# A nanobody against the beta subunit of an aromatic-ring-hydroxylating dioxygenase

The surface covered by the binder combined short strands, adjoining loops and neighbouring helices, with a mixture of charged, polar and nonpolar side chains. It belonged to the beta subunit of an aromatic-ring-hydroxylating dioxygenase from Pseudomonadota. All structures and binding effects described here were computed, and none was measured.

Target sequence: MSVTAAIPQEVRNAVADLLAEYGMALDQDRLEDWASLFTDDCDYRVISRENEEQNLPNVMIWCDNRAMLLDRIESYRHVNEYNLHWDRHVIGLPRHFGQVDGLWHVEASYSAFQTDLEGATRLFSVGRYRMGLLMVSGIARIRSAVVVADTGLIPTLLATPL

Starting nanobody: QVQLVESGGGLVQAGGSLRLSCAASGSISSNNIAGWYRQAPGKQRELVAAISPRGITLYADSVKGRFTISRDNAKNTVYLQMNSLKPGDTAVYYCNLIEQGYHGNIDYWGQGTQVTVSS

In silico complex, binder last:
Amino acid sequence: MSVTAAIPQEVRNAVADLLAEYGMALDQDRLEDWASLFTDDCDYRVISRENEEQNLPNVMIWCDNRAMLLDRIESYRHVNEYNLHWDRHVIGLPRHFGQVDGLWHVEASYSAFQTDLEGATRLFSVGRYRMGLLMVSGIARIRSAVVVADTGLIPTLLATPL
Amino acid sequence: QVQLVESGGGLVQAGGSLRLSCAASGSISSNNIAGWYRQAPGKQRELVAAISPRGITLYADSVKGRFTISRDNAKNTVYLQMNSLKPGDTAVYYCNLIEQGYHGNIDYWGQGTQVTVSS
Repeated sequence: MSVTAAIPQEVRNAVADLLAEYGMALDQDRLEDWASLFTDDCDYRVISRENEEQNLPNVMIWCDNRAMLLDRIESYRHVNEYNLHWDRHVIGLPRHFGQVDGLWHVEASYSAFQTDLEGATRLFSVGRYRMGLLMVSGIARIRSAVVVADTGLIPTLLATPL
Repeated sequence: QVQLVESGGGLVQAGGSLRLSCAASGSISSNNIAGWYRQAPGKQRELVAAISPRGITLYADSVKGRFTISRDNAKNTVYLQMNSLKPGDTAVYYCNLIEQGYHGNIDYWGQGTQVTVSS
């Protein structure tokens, strides 16, 4: 008898597909497709590692439904008219923490890079995602996402969703 | 243009309760984050509780289970119900609203209300 966690293979596959699309949608400027990965009543937050470690409730960004994500997408596009760059999200393999209250809990590391028009690539943000996912007909949808950024110093909070 | 007025502070014995209110006047976006902060003498201001526009809440560990933040969007009012108060809760409590806009966030702060918990 195996002592490993009993995470269904279909859940593992759906999470991998979700994280791949998450990063690709952001990097390819398909922000409406990115927003469609979330449920209508989602909870999306960006917090600093320091606040998480100290259990402080401070947030840098808090969208408490998908409509707010769509509004923020419009803001990103407006800001980026004068701050052109290319994004790259590198997302690590998910760790699975099982199902609680109907949500599948996962975490994954991320590194986000920006490349400017002169070709200089810089690290924009590193950290991890904590996600609560619903499975709907074999497809994972994001009910909650907490982006834990290793630094709270994000020079342009409106430049790219994490 | 937005003004925040806190009320409900005062002196209370340990174990008692208080309910703070924060009334917002002026025009403010419905997508604001509301919160209560506190500052004790000689300490930095700390976030006590926050509430999203839809009503999702976050609490500092020191107040979880004792304090409840809520909001009435129709009245532009934010509340903090404080139960099982301890002398360590003594502080000036400030209401905060954060409008999330596409050029950045705009913070609005109240003048504060004193809460004093005697042993």

Numbering is sequential along each chain rather than by an antibody scheme. Swaps always refer to the nanobody, and each variant was compared with the baseline, the best design up to that point. The first baseline was the starting nanobody, which could not be placed reliably on the target.

## Ser52Leu and Gly101Ala

Combining Ser52Leu in CDR2 with Gly101Ala in CDR3 gave a predicted loss. Both swaps added nonpolar bulk, but neither design had a dependable pose, so contacts could not explain the result.

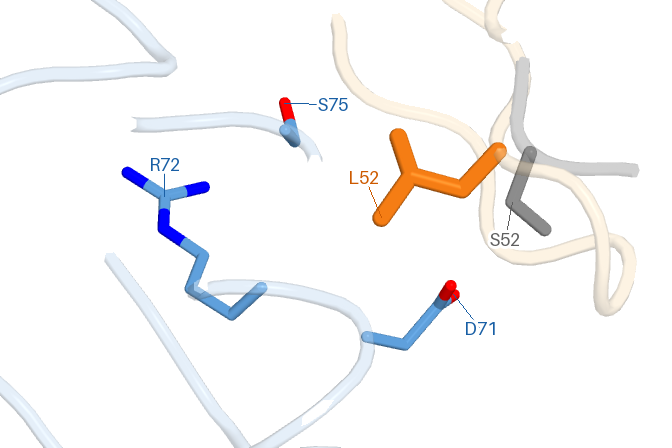
Ser52Leu near target Asp71, Arg72 and Ser75, with the old binder laid onto the new pose; close-ups show old side chains gray, new ones orange and target residues blue. The close-ups each come from a single predicted structure, whose polar contacts are dashed; only those that persist from model to model count as bonds in the text.

## Ile56Met

Ile56Met in CDR2 produced a predicted gain and became the baseline. A credible pose emerged, with the methionine against target Asp43, Trp62 and Asp64. Its flexible, unbranched chain may have fitted there more easily than isoleucine.

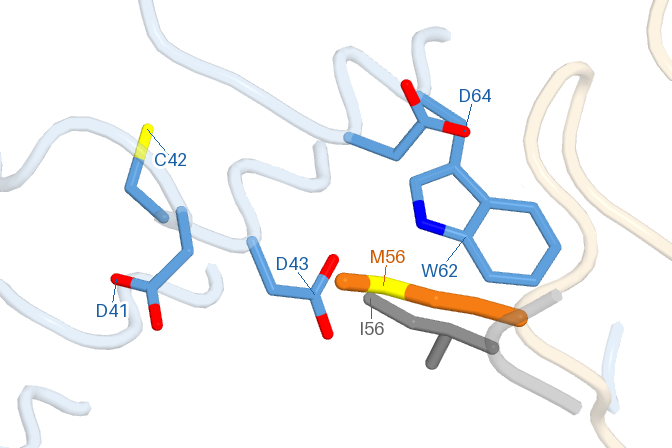
Ile56Met with target Asp41, Cys42, Asp43, Trp62 and Asp64.

## Arg54Gly

A predicted loss followed Arg54Gly in CDR2. The arginine had lain against target Asp64 and Asn65 and hydrogen-bonded to Asp64; without it, the pose became uncertain. With methionine at position 56, this positive charge may have helped hold the loop beside the aspartate.

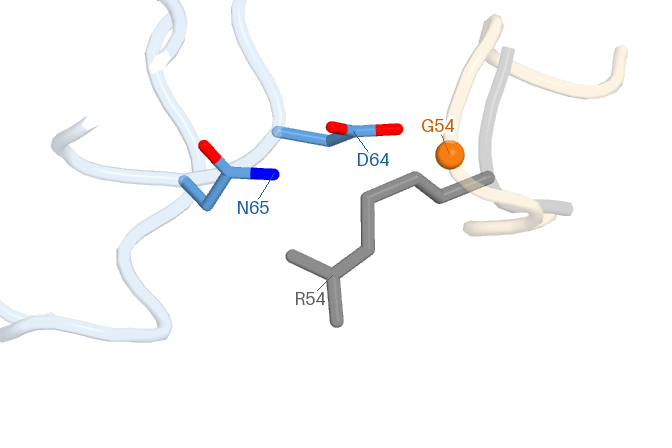
Arg54Gly with target Asp64 and Asn65.

## Ile33Val, Gly55Ser and Tyr59Arg

Together, Ile33Val in CDR1 and Gly55Ser and Tyr59Arg in CDR2 led to a predicted loss. Ile33 had rested on target Trp62, while Gly55 and Tyr59 had only grazed target Asp64 and Pro57, respectively. No reliable pose remained, and the cause could not be traced to one swap.

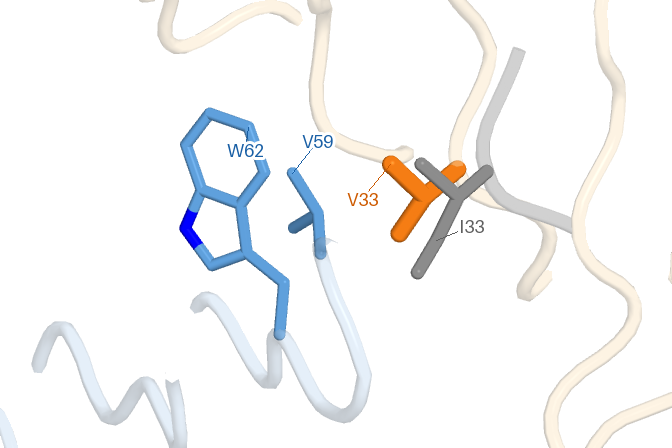
Ile33Val with target Val59 and Trp62.

## Arg54Gly, Met56Arg and Ile98Val

Arg54Gly, Met56Arg and the CDR3 swap Ile98Val yielded a predicted gain, and all three were carried forward. Arg56 kept the packing on target Asp43 and Trp62, added salt bridges to Asp43 and Asp64, and hydrogen-bonded to the backbone of Asp41, Cys42 and Asp64. Gly54 retained a backbone hydrogen bond to target Asp64, though Ser52 stopped packing there. Position 98 had no lasting contact before or after. Arg56 plausibly replaced the charge removed from position 54, but its contribution was not isolated.

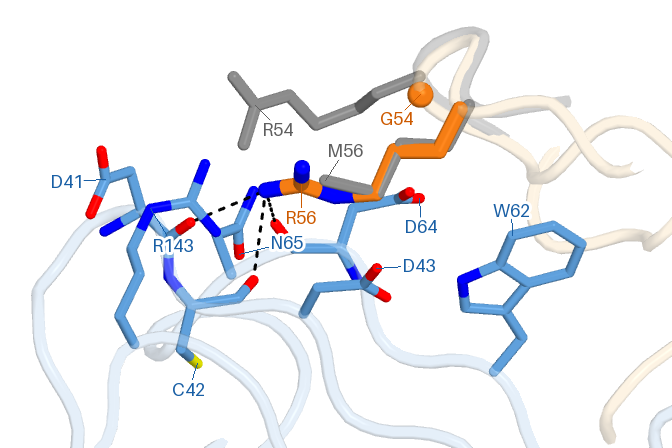
Met56Arg and Arg54Gly with target Asp41, Cys42, Asp43, Trp62, Asp64, Asn65 and Arg143.

## Gly54Arg and Arg56Ile

Restoring two starting residues through Gly54Arg and Arg56Ile caused a large predicted loss. Arg54 formed a salt bridge with target Asp64, but Ile56 offered only packing in place of the previous salt bridges and hydrogen bonds. Added contacts elsewhere did not compensate, suggesting that the placement of the arginine mattered.

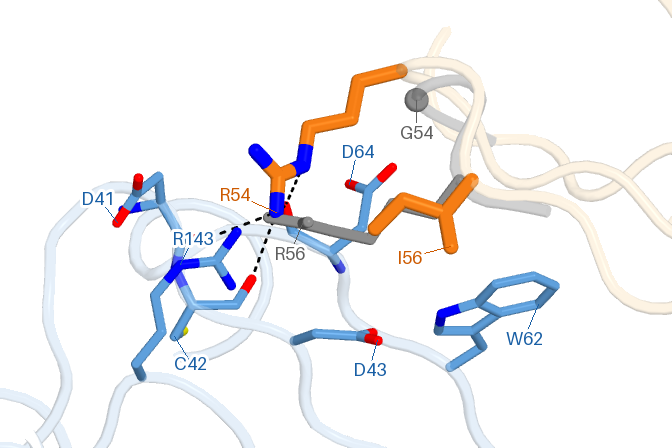
Arg56Ile and Gly54Arg with target Asp41, Cys42, Asp43, Trp62, Asp64 and Arg143.

## Arg56Glu

On its own, Arg56Glu brought a large predicted loss, and the pose was no longer dependable. Glutamate could not donate arginine's hydrogen bonds to the target backbone, and it was probably repelled by target Asp43 and Asp64.

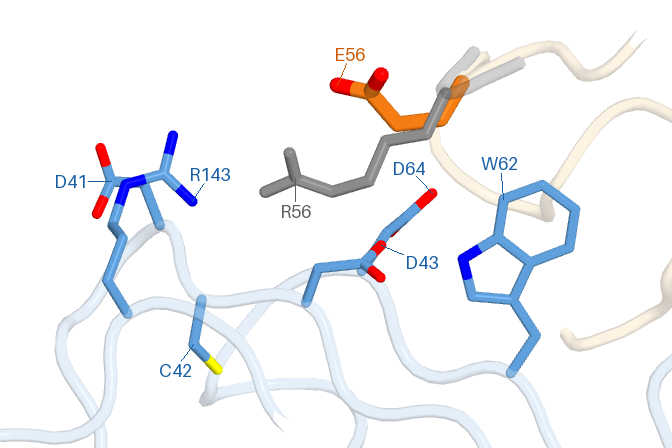
Arg56Glu with target Asp41, Cys42, Asp43, Trp62, Asp64 and Arg143.

## Asn31Lys

Predicted binding was essentially unchanged by Asn31Lys in CDR1, which was not kept. The asparagine had brushed target Met68, whereas the lysine formed a salt bridge with Asp71, and binder Tyr102 gained contact with target Tyr76. An ion pair at the edge of the site may have barely repaid the cost of displacing water.

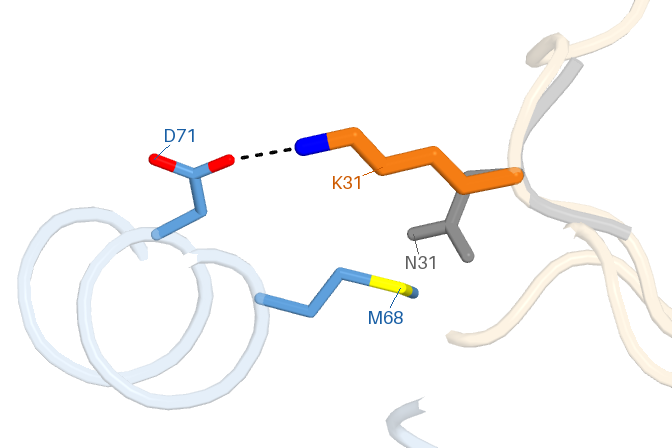
Asn31Lys with target Met68 and Asp71.

## Glu99Asp

Glu99Asp in CDR3 made no appreciable predicted difference, so the baseline stood. The swap preserved the charge, and neither residue engaged the target consistently.

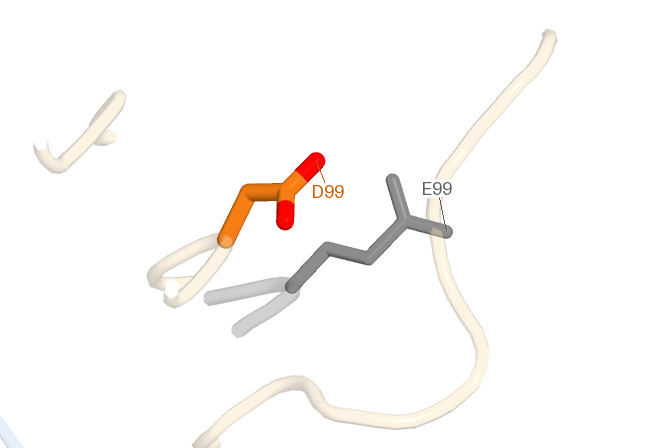
Glu99Asp, with no target residue close enough to be drawn.

## Gln100Phe and Asn105Ser

The CDR3 pair Gln100Phe and Asn105Ser incurred a large predicted loss. Gln100 had hydrogen-bonded to the backbone of target Trp62, and Asn105 to that of Met60. The variant could not be placed reliably, perhaps because phenylalanine has no side-chain donor and serine has less reach.

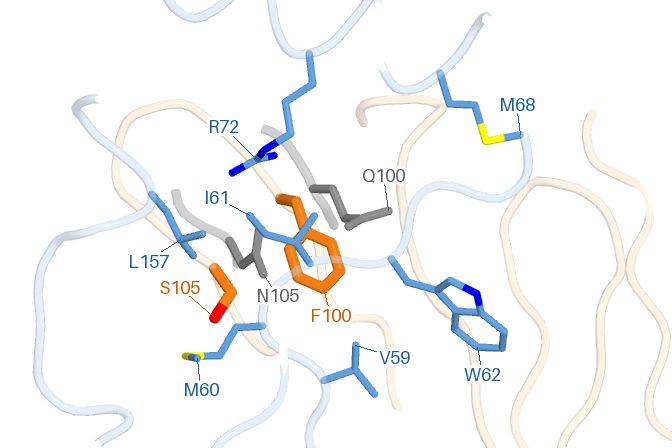
Gln100Phe and Asn105Ser with target Val59, Met60, Ile61, Trp62, Met68, Arg72 and Leu157.

## Asn31Tyr, Thr57Leu and Gln100Thr

For Asn31Tyr, Thr57Leu in CDR2 and Gln100Thr, the result was a large predicted loss. Tyr31 made fuller contact with target Met68, and position 57 still only skimmed target Trp62. Thr100 lost the bond to the Trp62 backbone and merely brushed target Arg72, while binder Tyr102 left target Val79. The shorter side chain at position 100 was a plausible cause, though not tested alone.

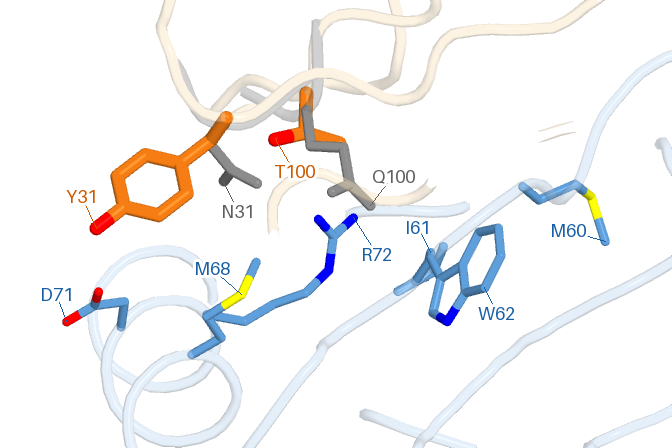
Gln100Thr and Asn31Tyr with target Met60, Ile61, Trp62, Met68, Asp71 and Arg72.

## Leu58Ile and Asp107Trp

Leu58Ile in CDR2 with Asp107Trp in CDR3 gave a predicted gain and formed the new baseline. Position 58 stayed on target Trp62 but released Pro57, as did binder Leu47. Trp107, replacing an aspartate without a stable partner, settled on that proline alongside binder Val98. Framework Tyr37 also gained a hydrogen bond to the backbone of target Asn58. Aromatic rings pair well with proline, which may explain the gain, although the swaps were not separated.

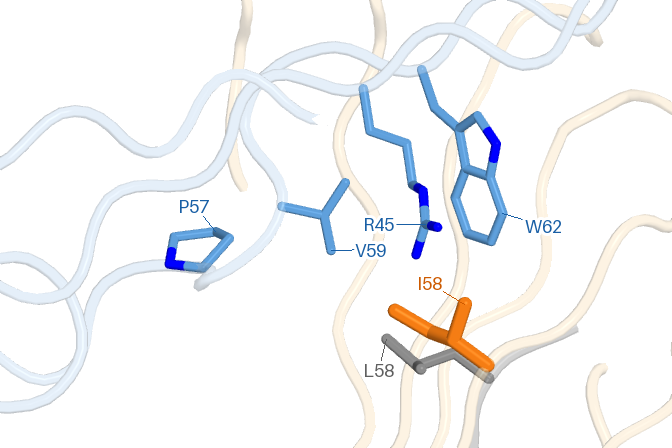
Leu58Ile with target Arg45, Pro57, Val59 and Trp62.

## Ser52Glu, Gln100Val and Asn105Asp

A large predicted loss accompanied Ser52Glu, Gln100Val and Asn105Asp, and the pose became unreliable. Ser52 had touched target Trp62 and hydrogen-bonded to Asp64, which would probably repel glutamate. Neither valine nor aspartate could donate the side-chain hydrogen bonds that had held CDR3 to the backbone of target Trp62 and Met60. Asn105 had also bonded to target Arg72.

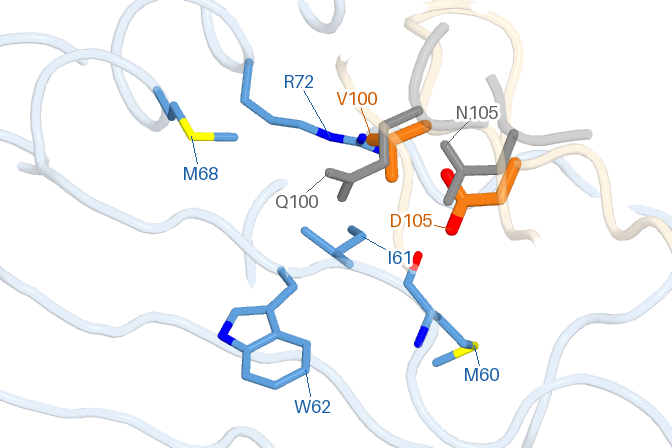
Asn105Asp and Gln100Val with target Met60, Ile61, Trp62, Met68 and Arg72, the variant laid onto the earlier design's pose.

## Ile58Leu, Gln100Ile and Tyr102Asp

Introducing Ile58Leu, Gln100Ile and Tyr102Asp resulted in a large predicted loss, without a trustworthy pose. Leucine had been tolerated at position 58 earlier, so the CDR3 swaps were likelier causes. They removed the amide bonded to the backbone of target Trp62 and the tyrosine that both leaned on and hydrogen-bonded to target His78.

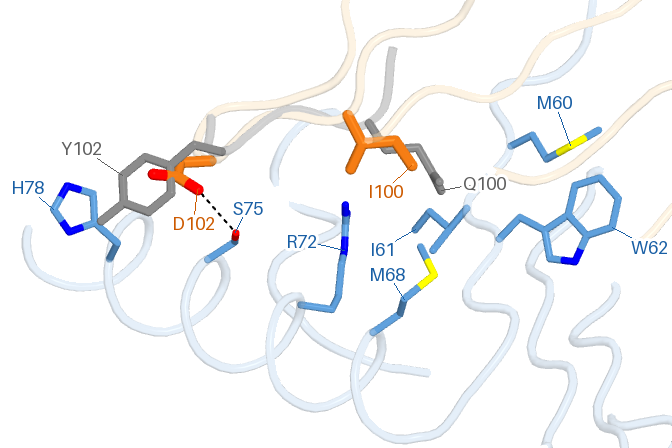
Tyr102Asp and Gln100Ile with target Met60, Ile61, Trp62, Met68, Arg72, Ser75 and His78.

## Arg56His and Asn105Gly

Arg56His paired with Asn105Gly showed a large predicted loss. Histidine, shorter and mostly neutral, still packed in the acidic patch and hydrogen-bonded to target Asp64, but lacked the salt bridge and backbone bonds. Gly105 lost the bonds to target Met60 and Arg72. The pose shifted: binder Tyr102 reached target Ala159, while binder Ile33 and Tyr37 parted from target Ile61 and Asn58, respectively.

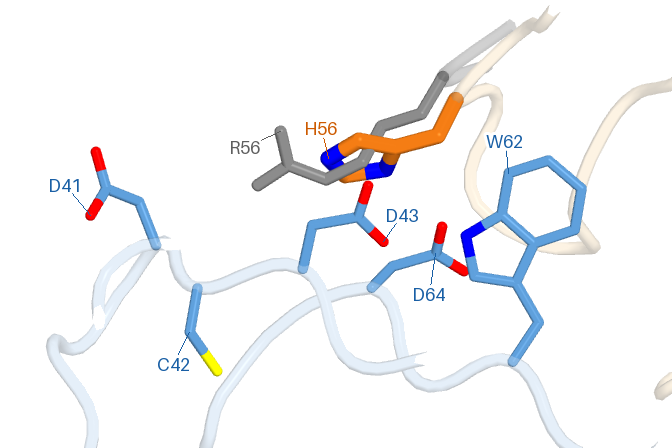
Arg56His with target Asp41, Cys42, Asp43, Trp62 and Asp64.

## Ser52Val and Gly54Ala

With Ser52Val and Gly54Ala, the predicted loss was large and no dependable pose remained. Both original residues had hydrogen-bonded to target Asp64, serine through its hydroxyl presumably, and glycine through its backbone. Valine lacked that hydroxyl, and the added bulk may have crowded the loop around Arg56.

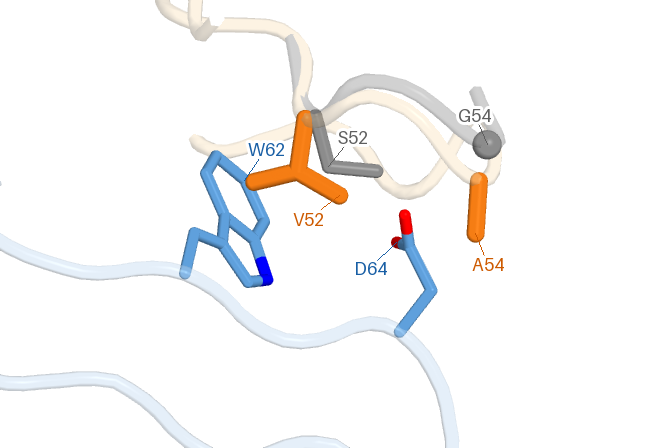
Ser52Val and Gly54Ala with target Trp62 and Asp64, the variant laid onto the earlier design's pose.

## What the predictions favor on this target

The best design carried Arg54Gly, Ile56Arg, Leu58Ile, Ile98Val and Asp107Trp. It had a confidently modelled interface and a large predicted gain over the start.

Final nanobody: QVQLVESGGGLVQAGGSLRLSCAASGSISSNNIAGWYRQAPGKQRELVAAISPGGRTIYADSVKGRFTISRDNAKNTVYLQMNSLKPGDTAVYYCNLVEQGYHGNIWYWGQGTQVTVSS

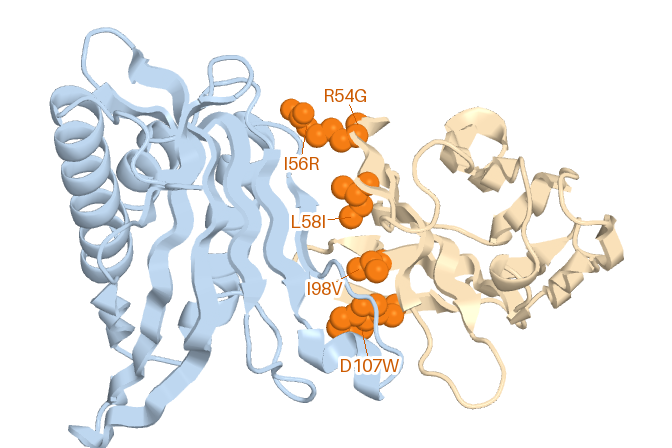
The final complex, with the target pale blue, the binder pale orange and side chains differing from the start as orange spheres.

The predictions favored a long, positively charged hydrogen-bond donor at binder position 56, where arginine reached target Asp64 and the backbone of Asp41 and Cys42. Small neighbours, Ser52 and Gly54, added bonds to Asp64. In CDR3, they favored the amides Gln100 and Asn105 against the backbone of target Trp62 and Met60, and the aromatic Tyr102 against target His78. Nonpolar side chains suited the remaining core: binder Ile33 and Ile58 on target Trp62, and binder Val98, Trp107 and Trp109 on target Pro57.

The predictions argued against negative charge facing the target's acidic patch, larger side chains at binder position 52, and replacing the CDR3 amides, although only the charge reversal at position 56 was tested alone. An extra salt bridge from binder position 31 and a shorter acid at position 99 offered no predicted benefit.